# Swapping side chains on an antibody against acyl carrier protein

The starting design was an antibody Fv perched on an acidic, largely helical face of an acyl carrier protein from Clostridia. None of these antibodies was made or assayed, so every structure and binding effect is a prediction.

Target sequence: MTIDKIKEVLADHLDMDTAGITSETTFDDLGIDSLETVEIMMELEDEFGIEISVADVGKTVGSLVEYIDSKKE

Starting design: VH: QVQLVQSGAEVKKPGASVKVSCKASGYTFTDSFINWMRQAPGQGLEWMGWISARRGRTKYADKFQGRVTFTLDTSISTAYMELSRLRSDDTAVYYCARTKYGTPVFDYWGQGTLVTVSS VL: DVVMTQSPLSLPVTLGQPASISCRSSQSLLDINGNTYLHWYLQKPGQSPQLLIYKVSNRASGVPDRFSGSGSGTDFTLKISRVEAEDVGVYYCMQILNGLATFGQGTKLEIK

Structure prediction before any mutation:
Amino acid sequence: MTIDKIKEVLADHLDMDTAGITSETTFDDLGIDSLETVEIMMELEDEFGIEISVADVGKTVGSLVEYIDSKKE
Amino acid sequence: QVQLVQSGAEVKKPGASVKVSCKASGYTFTDSFINWMRQAPGQGLEWMGWISARRGRTKYADKFQGRVTFTLDTSISTAYMELSRLRSDDTAVYYCARTKYGTPVFDYWGQGTLVTVSS
Amino acid sequence: DVVMTQSPLSLPVTLGQPASISCRSSQSLLDINGNTYLHWYLQKPGQSPQLLIYKVSNRASGVPDRFSGSGSGTDFTLKISRVEAEDVGVYYCMQILNGLATFGQGTKLEIK
Repeated sequence: MTIDKIKEVLADHLDMDTAGITSETTFDDLGIDSLETVEIMMELEDEFGIEISVADVGKTVGSLVEYIDSKKE
Repeated sequence: QVQLVQSGAEVKKPGASVKVSCKASGYTFTDSFINWMRQAPGQGLEWMGWISARRGRTKYADKFQGRVTFTLDTSISTAYMELSRLRSDDTAVYYCARTKYGTPVFDYWGQGTLVTVSS
Repeated sequence: DVVMTQSPLSLPVTLGQPASISCRSSQSLLDINGNTYLHWYLQKPGQSPQLLIYKVSNRASGVPDRFSGSGSGTDFTLKISRVEAEDVGVYYCMQILNGLATFGQGTKLEIK
């Protein structure tokens, strides 16, 4: 599942428990600043083998899932 | 006390490379990004890119992509910037600066390293 | 690339008088989380740059309250309510949007 891989990357990057993360969770809720966001997106590019335009990703985990799933096709 | 101490001045010929070091102390090095800037004589500040001290990932400004490489030695809390194929217009003071997680701002700066490129 | 344009580039000021420096960006600096990472630095003669104001309006530790920042979107301002001799130097605005930083050209403040 795309969301499960995203949670794994977030847990590793932020040293945090991701059990409470849902598709409605925002990056601001997680305390991720714009620099950390770029770093995390680069890791997700590697994990999924895609290119991510940070400007096109919405502000929630769910929007990131949708974005990534659209690029896998 | 947070401190960034850079290596000493360098004189290089065109076509050579230079490697500037930035040694951090007074905080947990791996909880930061190191940014690199330069300033040509009488000119403004120019951002060159960053390296994550935690993960080693790098971001380079487009102008320097392909000529600059950032590296780390976390065992001695040190970041490095290497600039290759030097030209006379690379003559500048090079700065490192720290960014803490949470707020992408350059809160502590090194003292600067003058690199002079002349034939 | 986001272009940061400062005005004026040279700012002679009478001691004790106010000063104002404008910084404009070529695009909105509001990120997807509603944050604006627009910062001001002061480089005093012969020194490294030092942080003055971060996130538009927050003073860094040790910065006197005569310094203030304001603005949103593309227009930002640094104000000094009463210029002192120690305020001489070059002021830079800087932004970080999507992990890419750019500086303005700098504003040289001098006592006339």

Heavy-chain residues carry the prefix H:, light-chain residues L:, and target residues no prefix. Numbering runs sequentially along each chain.

At the center, H:Phe33, H:Trp50, H:Thr99 and H:Pro104 surrounded the target's Leu35. In CDR-H2, H:Ser52 hydrogen-bonded to Glu39, H:Arg55 paired with Asp12, and H:Arg57 with Glu43 and Asp46. The CDR-H3 backbone held Asp33, while L:Ile32 and L:Asn33 of CDR-L1 rested against Phe27. Each mutant was built on, and compared with, the best design so far, called the template.

## 1. H:Arg54→Gln

This CDR-H2 swap left predicted binding about the same. Arginine only grazed His13, as did glutamine, so the positive charge seemed to contribute little in this pose.

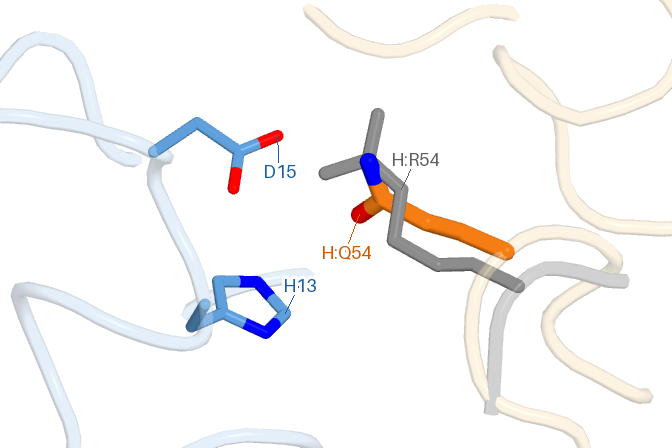
H:Arg54→Gln near His13 and Asp15, with the old side chain gray, the new one orange and target residues blue. Throughout, dashed lines are the polar contacts of just the one model drawn; the description keeps to bonds found in a majority of the models.

## 2. H:Thr103→Arg

The predicted effect of this CDR-H3 swap was neutral. The position lost its backbone hydrogen bond to Asp33, and arginine formed no salt bridge in return. Elsewhere, Ser34 traded its contact with L:Tyr37 for hydrogen bonds to the CDR-L3 backbone, so gains and losses may have cancelled.

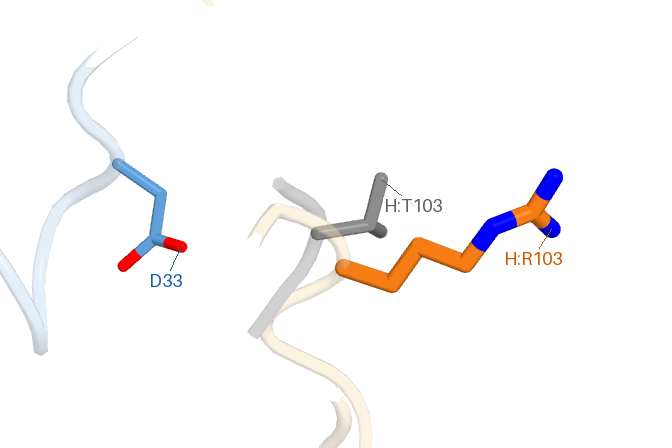
H:Thr103→Arg beside Asp33.

## 3. H:Tyr101→Arg, H:Gly102→Trp and L:Asn33→Asp

With two swaps in CDR-H3 and one in CDR-L1, this mutant was predicted to bind much like the template. H:Arg101 made a salt bridge to Glu36, where tyrosine had simply packed, and H:Trp102 reached Gly31 while keeping the backbone bond to Asp33. However, L:Asp33 gave up asparagine's contacts with Phe27 and Asp28 and its bond to the target's Ile32 backbone, possibly offsetting those additions.

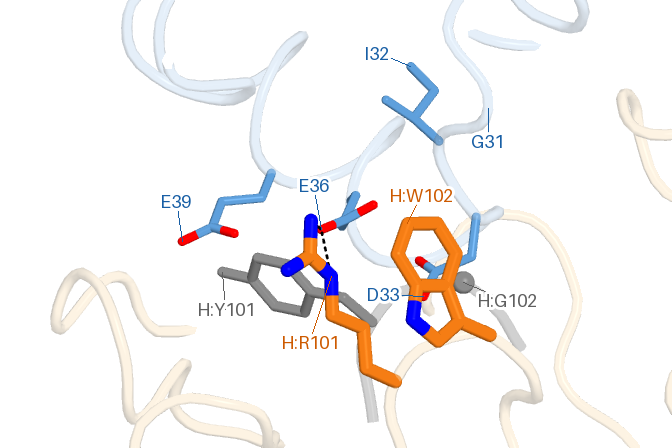
H:Tyr101→Arg and H:Gly102→Trp with Gly31, Asp33 and Glu36.

## 4. L:Asn33→Gln

Lengthening this amide by one carbon made no real difference to predicted binding. Glutamine only skimmed Phe27, Asp28 and Ile32, which asparagine had engaged, while neighboring L:Ile32 picked up Gly58. The asparagine's contacts were apparently dispensable.

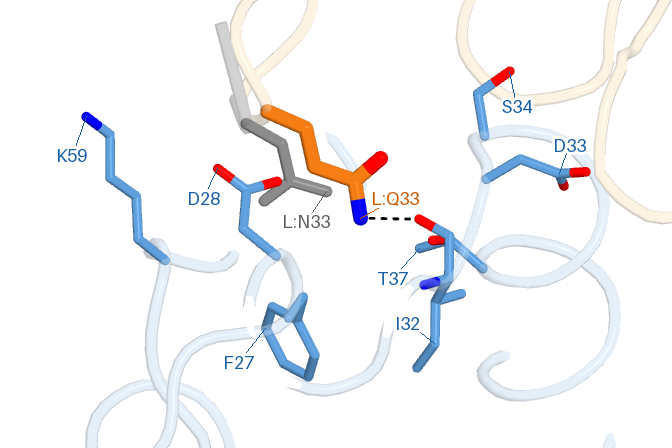
L:Asn33→Gln among Phe27, Asp28 and Ile32.

## 5. L:Gly99→Tyr

Tyrosine at this CDR-L3 position gave a better predicted binder, which became the template. Glycine had hardly reached the target, whereas the ring lay against Val38 and Val54, plausibly burying more hydrophobic surface.

The whole antibody also shifted. H:Arg54 gained a salt bridge to Glu36, H:Arg55 lost its bridge to Asp12, and H:Trp50 came off Leu35. The benefit may therefore have reflected the new pose as well as the ring's own contacts.

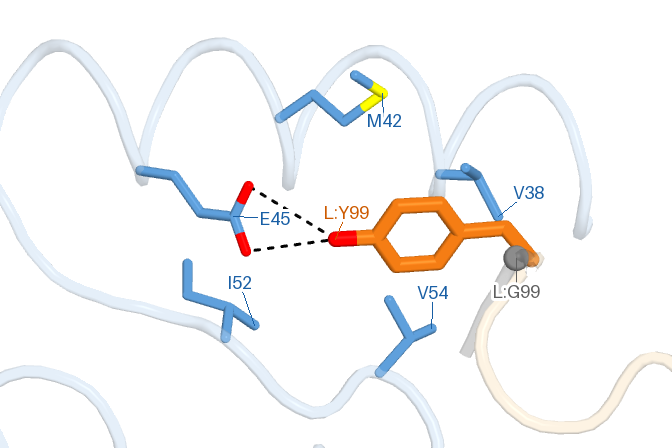
L:Gly99→Tyr near Val38 and Val54, with the old binder laid onto the new pose.

## 6. H:Arg54→Lys

Predicted binding held steady with lysine here. It kept arginine's salt bridge to Glu36, suggesting that either positive group could serve. Meanwhile H:Arg55 found Glu43 and H:Tyr101 slipped off Asp33.

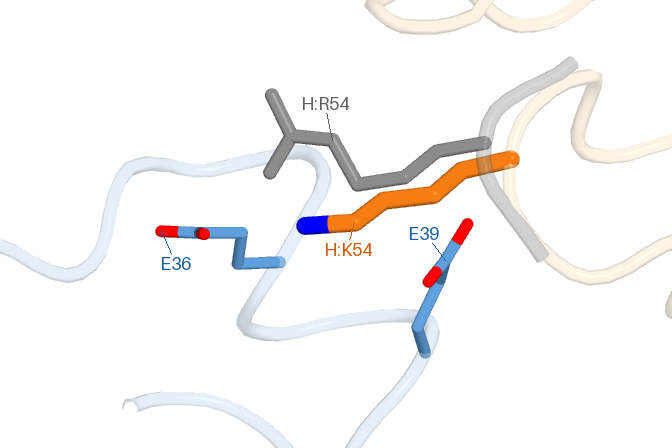
H:Arg54→Lys with Glu36 and Glu39.

## 7. H:Tyr101→Arg

Made on its own, this swap was predicted to bind better and was carried forward. Tyrosine had leaned on Asp33 and Leu35, while arginine formed a salt bridge with Asp33. A positive charge probably suited this acidic patch better than an aromatic ring did. Mutant 3 had included the same swap without a gain, but in another pose and with two companions.

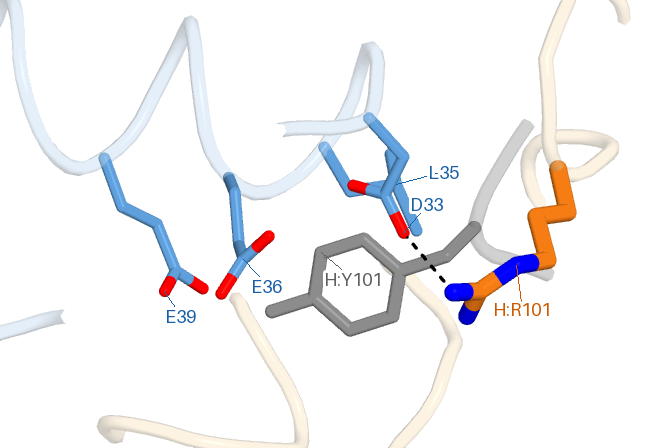
H:Tyr101→Arg near Asp33, Leu35 and Glu36.

## 8. H:Arg54→Lys

Repeated on the new template, the lysine swap again had no appreciable predicted effect. Both side chains paired with Glu36, and the other contacts were unchanged.

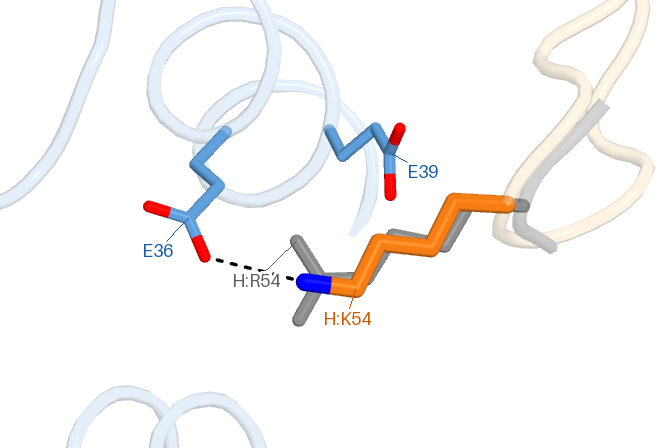
H:Arg54→Lys beside Glu36 and Glu39.

## 9. H:Thr103→Glu, L:Ile32→Ser and L:Asn98→Leu

Predicted binding was far weaker after these three swaps, and the mutant could not be placed reliably on the target. In the template, L:Ile32 lay against Asp56 and Val57, and L:Asn98 hydrogen-bonded to Ser53 and the backbone of Val54 and Ala55. Serine would offer less packing, and a leucine side chain cannot make those bonds. H:Thr103 had only brushed Ser34, but glutamate there would bring negative charge toward an acidic surface. Any of the three could have been responsible.

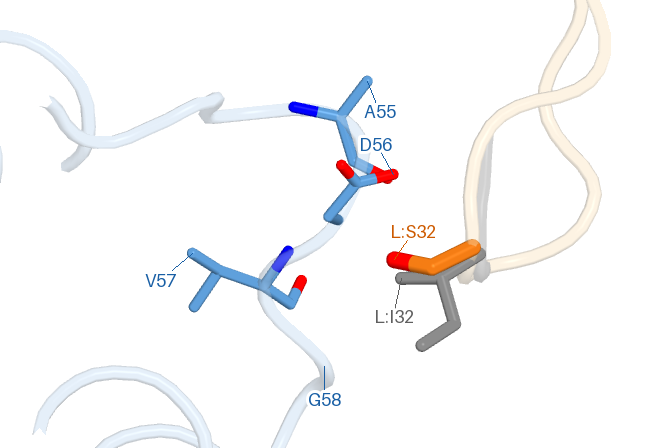
L:Ile32→Ser near Ala55, Asp56 and Val57, with the mutant laid onto the template's pose.

## 10. L:Asp31→Glu, L:Leu97→Phe and L:Tyr99→Arg

This light-chain trio made a much poorer predicted binder, with no dependable pose. L:Asp31 and L:Leu97 had both sat against Ala55, where larger replacements may have been crowded. Arginine also put a charge where L:Tyr99 had covered nonpolar Val38. These possible costs could not be separated.

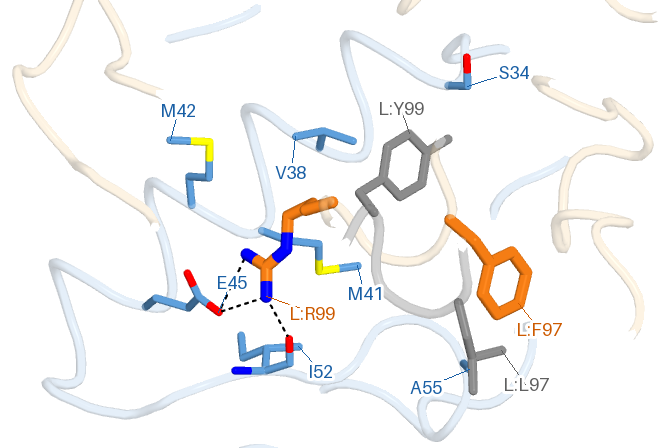
L:Tyr99→Arg and L:Leu97→Phe with Val38, Met42 and Ala55.

## 11. H:Ser52→Tyr

The predicted effect of this single CDR-H2 swap was strongly negative. Serine had hydrogen-bonded to Glu39, and with tyrosine no convincing complex emerged. Both residues carry a hydroxyl, but tyrosine holds it at the far end of a bulky ring, probably too large for a site so close to the target helix.

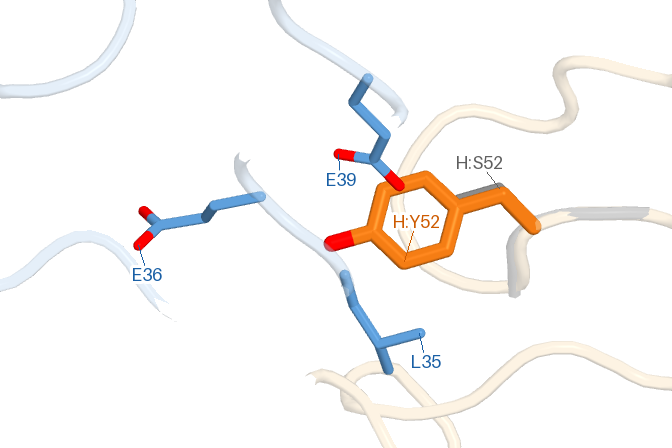
H:Ser52→Tyr near Leu35, Glu36 and Glu39, overlaid on the template's pose.

## 12. L:Asn98→His

With histidine at this CDR-L3 position, the antibody was predicted to bind far worse, and its placement became uncertain. Asparagine had made hydrogen bonds to Ser53 and the backbone of Val54 and Ala55. Histidine can form such bonds too, but its ring presumably could not match the compact amide's geometry.

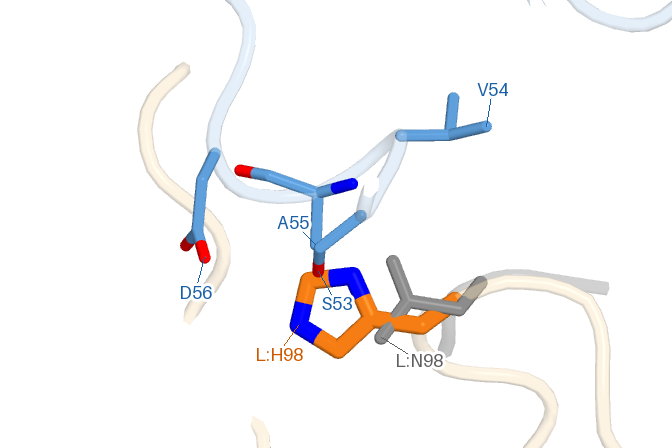
L:Asn98→His beside Ser53, Val54 and Ala55, overlaid on the template's pose.

## 13. H:Phe33→Ile, L:Asn33→Arg and L:Asn98→Asp

Together these swaps weakened predicted binding. In CDR-H1, phenylalanine had spanned Leu35, Val38 and Glu39, but isoleucine reached only Leu35. L:Arg33 added contacts with Val54 and Gly58, and L:Asp98, shaped much like asparagine, kept the same partners. Lost aromatic packing is a reasonable suspect, although the two new charges could also have mattered.

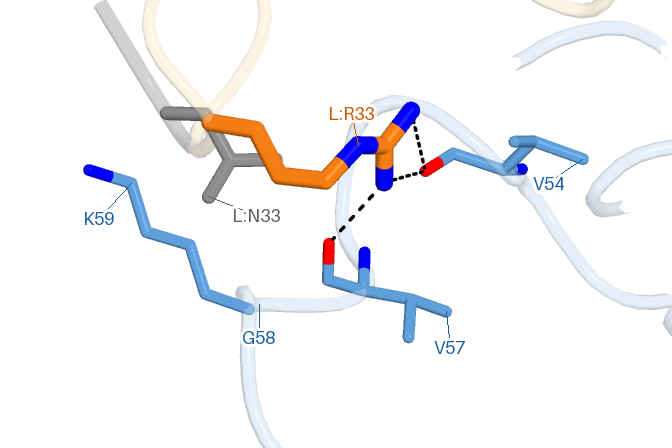
L:Asn33→Arg with Val54, Val57, Gly58 and Lys59.

## 14. H:Arg54→Lys, H:Pro104→Gly and L:Tyr99→Gly

Predicted binding was far stronger with this combination, which became the template. The pose shifted again. H:Pro104 had lacked a steady contact, whereas glycine hydrogen-bonded through its backbone to Asp33. Unlike proline, glycine has a backbone NH to offer a carboxylate. H:Lys54 engaged Asp15 and the His13 backbone, in place of arginine's bridge to Glu36.

Returning to L:Gly99 gave up the ring's contact with Val38, and H:Arg101 lost its bridge to Asp33. However, H:Trp50 settled onto Leu35 and Glu39, and H:Phe33 reached Glu36. The new backbone bond is an appealing explanation, since lysine alone had twice been neutral, but neither glycine swap was made alone on this template, so the credit belongs to the set.

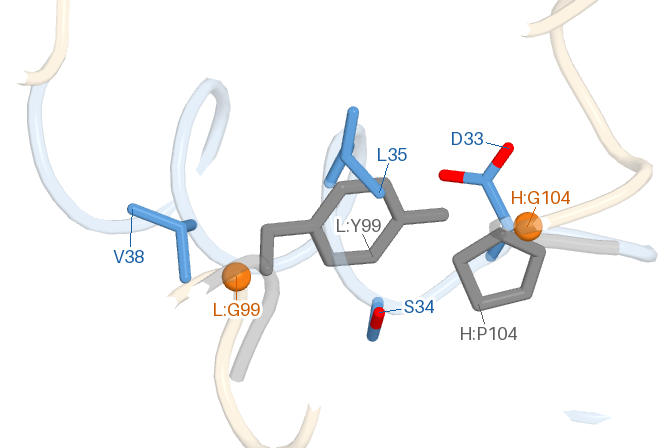
L:Tyr99→Gly and H:Pro104→Gly near Asp33, Ser34, Leu35 and Val38, with the old binder laid onto the new pose.

## 15. L:Asp31→Gln

This CDR-L1 swap yielded a poorer predicted binder. Both residues made only glancing contact with Ser34, so the contacts did not explain the loss.

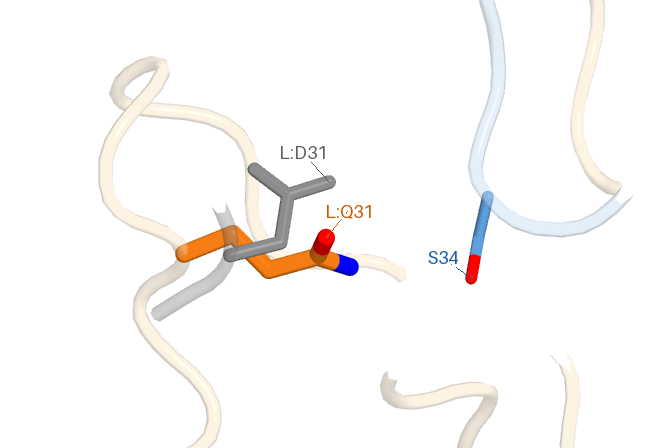
L:Asp31→Gln beside Ser34.

## 16. L:Ile32→Ser

Serine here, now without other swaps, made predicted binding much weaker and left no trustworthy pose. In the template, isoleucine nestled against Phe27, Thr37 and Val54. A small polar side chain probably could not cover that largely hydrophobic patch.

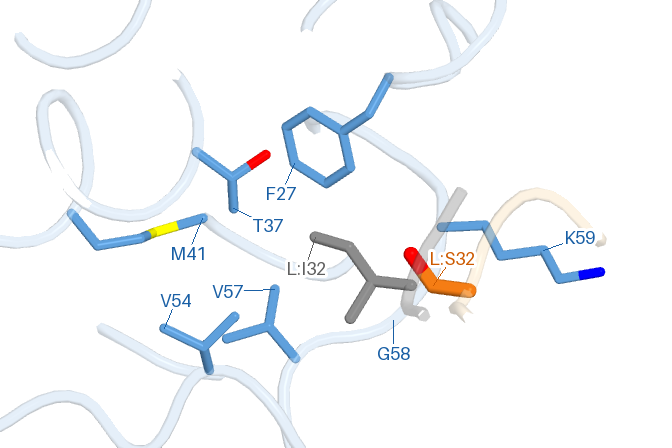
L:Ile32→Ser near Phe27, Thr37 and Val54, overlaid on the template's pose.

## 17. H:Lys100→Pro, H:Thr103→Ser and L:Ile96→Ser

This mutant was predicted to bind far worse. The visible change was small: in CDR-L3, L:Ser96 kept the backbone bond to Ser34 but lost isoleucine's packing against Leu35. H:Ser103 still bonded to Asp33, and H:Pro100, like lysine, scarcely met it. Uncovering Leu35 may have been costly, or proline may have strained CDR-H3, but the contacts alone did not account for so large a drop.

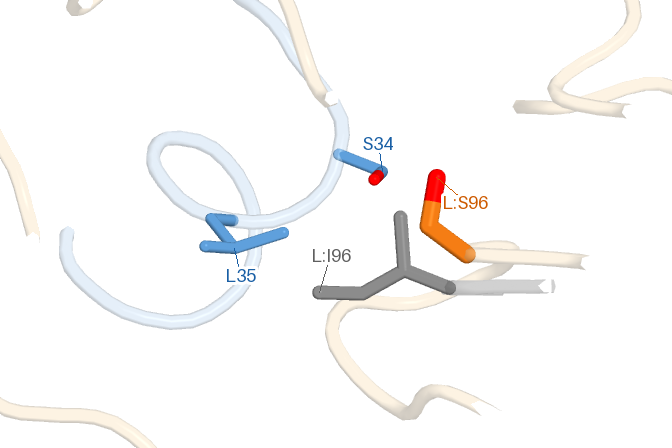
L:Ile96→Ser with Ser34 and Leu35.

## 18. H:Phe33→Asn, H:Trp50→Met and H:Arg57→Asn

These heavy-chain swaps had a sharply negative predicted effect, leaving the complex poorly defined. The two aromatic rings had together covered Leu35, Glu36, Val38 and Glu39, while H:Arg57 lay across Met42 and paired with Glu43 and Asp46. Removing both rings and the charge likely undid much of the grip on this helix, though each swap's share was unknown.

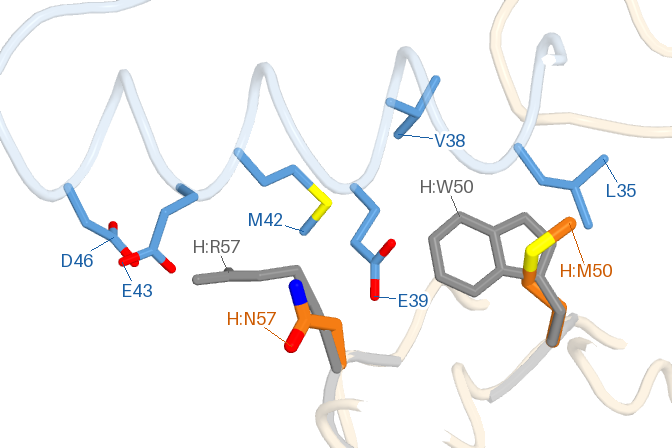
H:Arg57→Asn and H:Trp50→Met near Leu35, Val38, Met42, Glu43 and Asp46, overlaid on the template's pose.

## The final design and what the target favors

Mutant 14 was the best of the series and was predicted to bind far better than the start, with moderate confidence in its modelled interface. It retained H:Arg54→Lys, H:Tyr101→Arg and H:Pro104→Gly, while L:Gly99 had returned to its starting identity.

Final design: VH: QVQLVQSGAEVKKPGASVKVSCKASGYTFTDSFINWMRQAPGQGLEWMGWISAKRGRTKYADKFQGRVTFTLDTSISTAYMELSRLRSDDTAVYYCARTKRGTGVFDYWGQGTLVTVSS VL: DVVMTQSPLSLPVTLGQPASISCRSSQSLLDINGNTYLHWYLQKPGQSPQLLIYKVSNRASGVPDRFSGSGSGTDFTLKISRVEAEDVGVYYCMQILNGLATFGQGTKLEIK

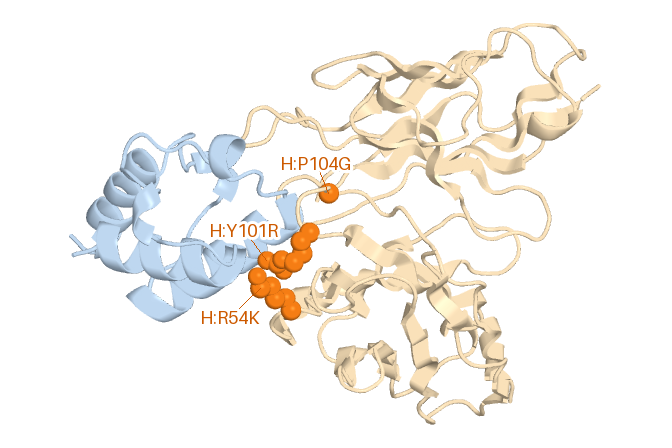
The whole final complex, with the target pale blue, the binder pale orange and side chains that differ from the start as orange spheres.

The predictions favored hydrophobic cover for the target's nonpolar patches. That meant aromatic rings at H:Phe33 and H:Trp50 over Leu35 and Val38, with L:Ile96 also against Leu35 and L:Ile32 on Phe27, Thr37 and Val54. Of these, only L:Ile32 was probed by a single swap.

Around that core, they favored positive side chains facing the target's acids: H:Lys54 at Asp15, H:Arg55 at Asp12, H:Arg57 at Glu43 and Asp46, and H:Arg101 at Glu36 and Glu39. Extra charge was no automatic gain, as H:Arg103 showed. Close polar contacts suited small residues, with H:Ser52 bonding to Glu39 and the backbone of H:Gly102, H:Thr103 and H:Gly104 cradling Asp33.

The swaps to avoid, by these predictions, were a bulky ring in place of H:Ser52, a small polar residue for L:Ile32, glutamine for L:Asp31 and, at least in the pose where it was tried, histidine for L:Asn98. Combinations that thinned the packing around Leu35 with smaller side chains at H:Phe33, H:Trp50 or L:Ile96 were also predicted to bind worse.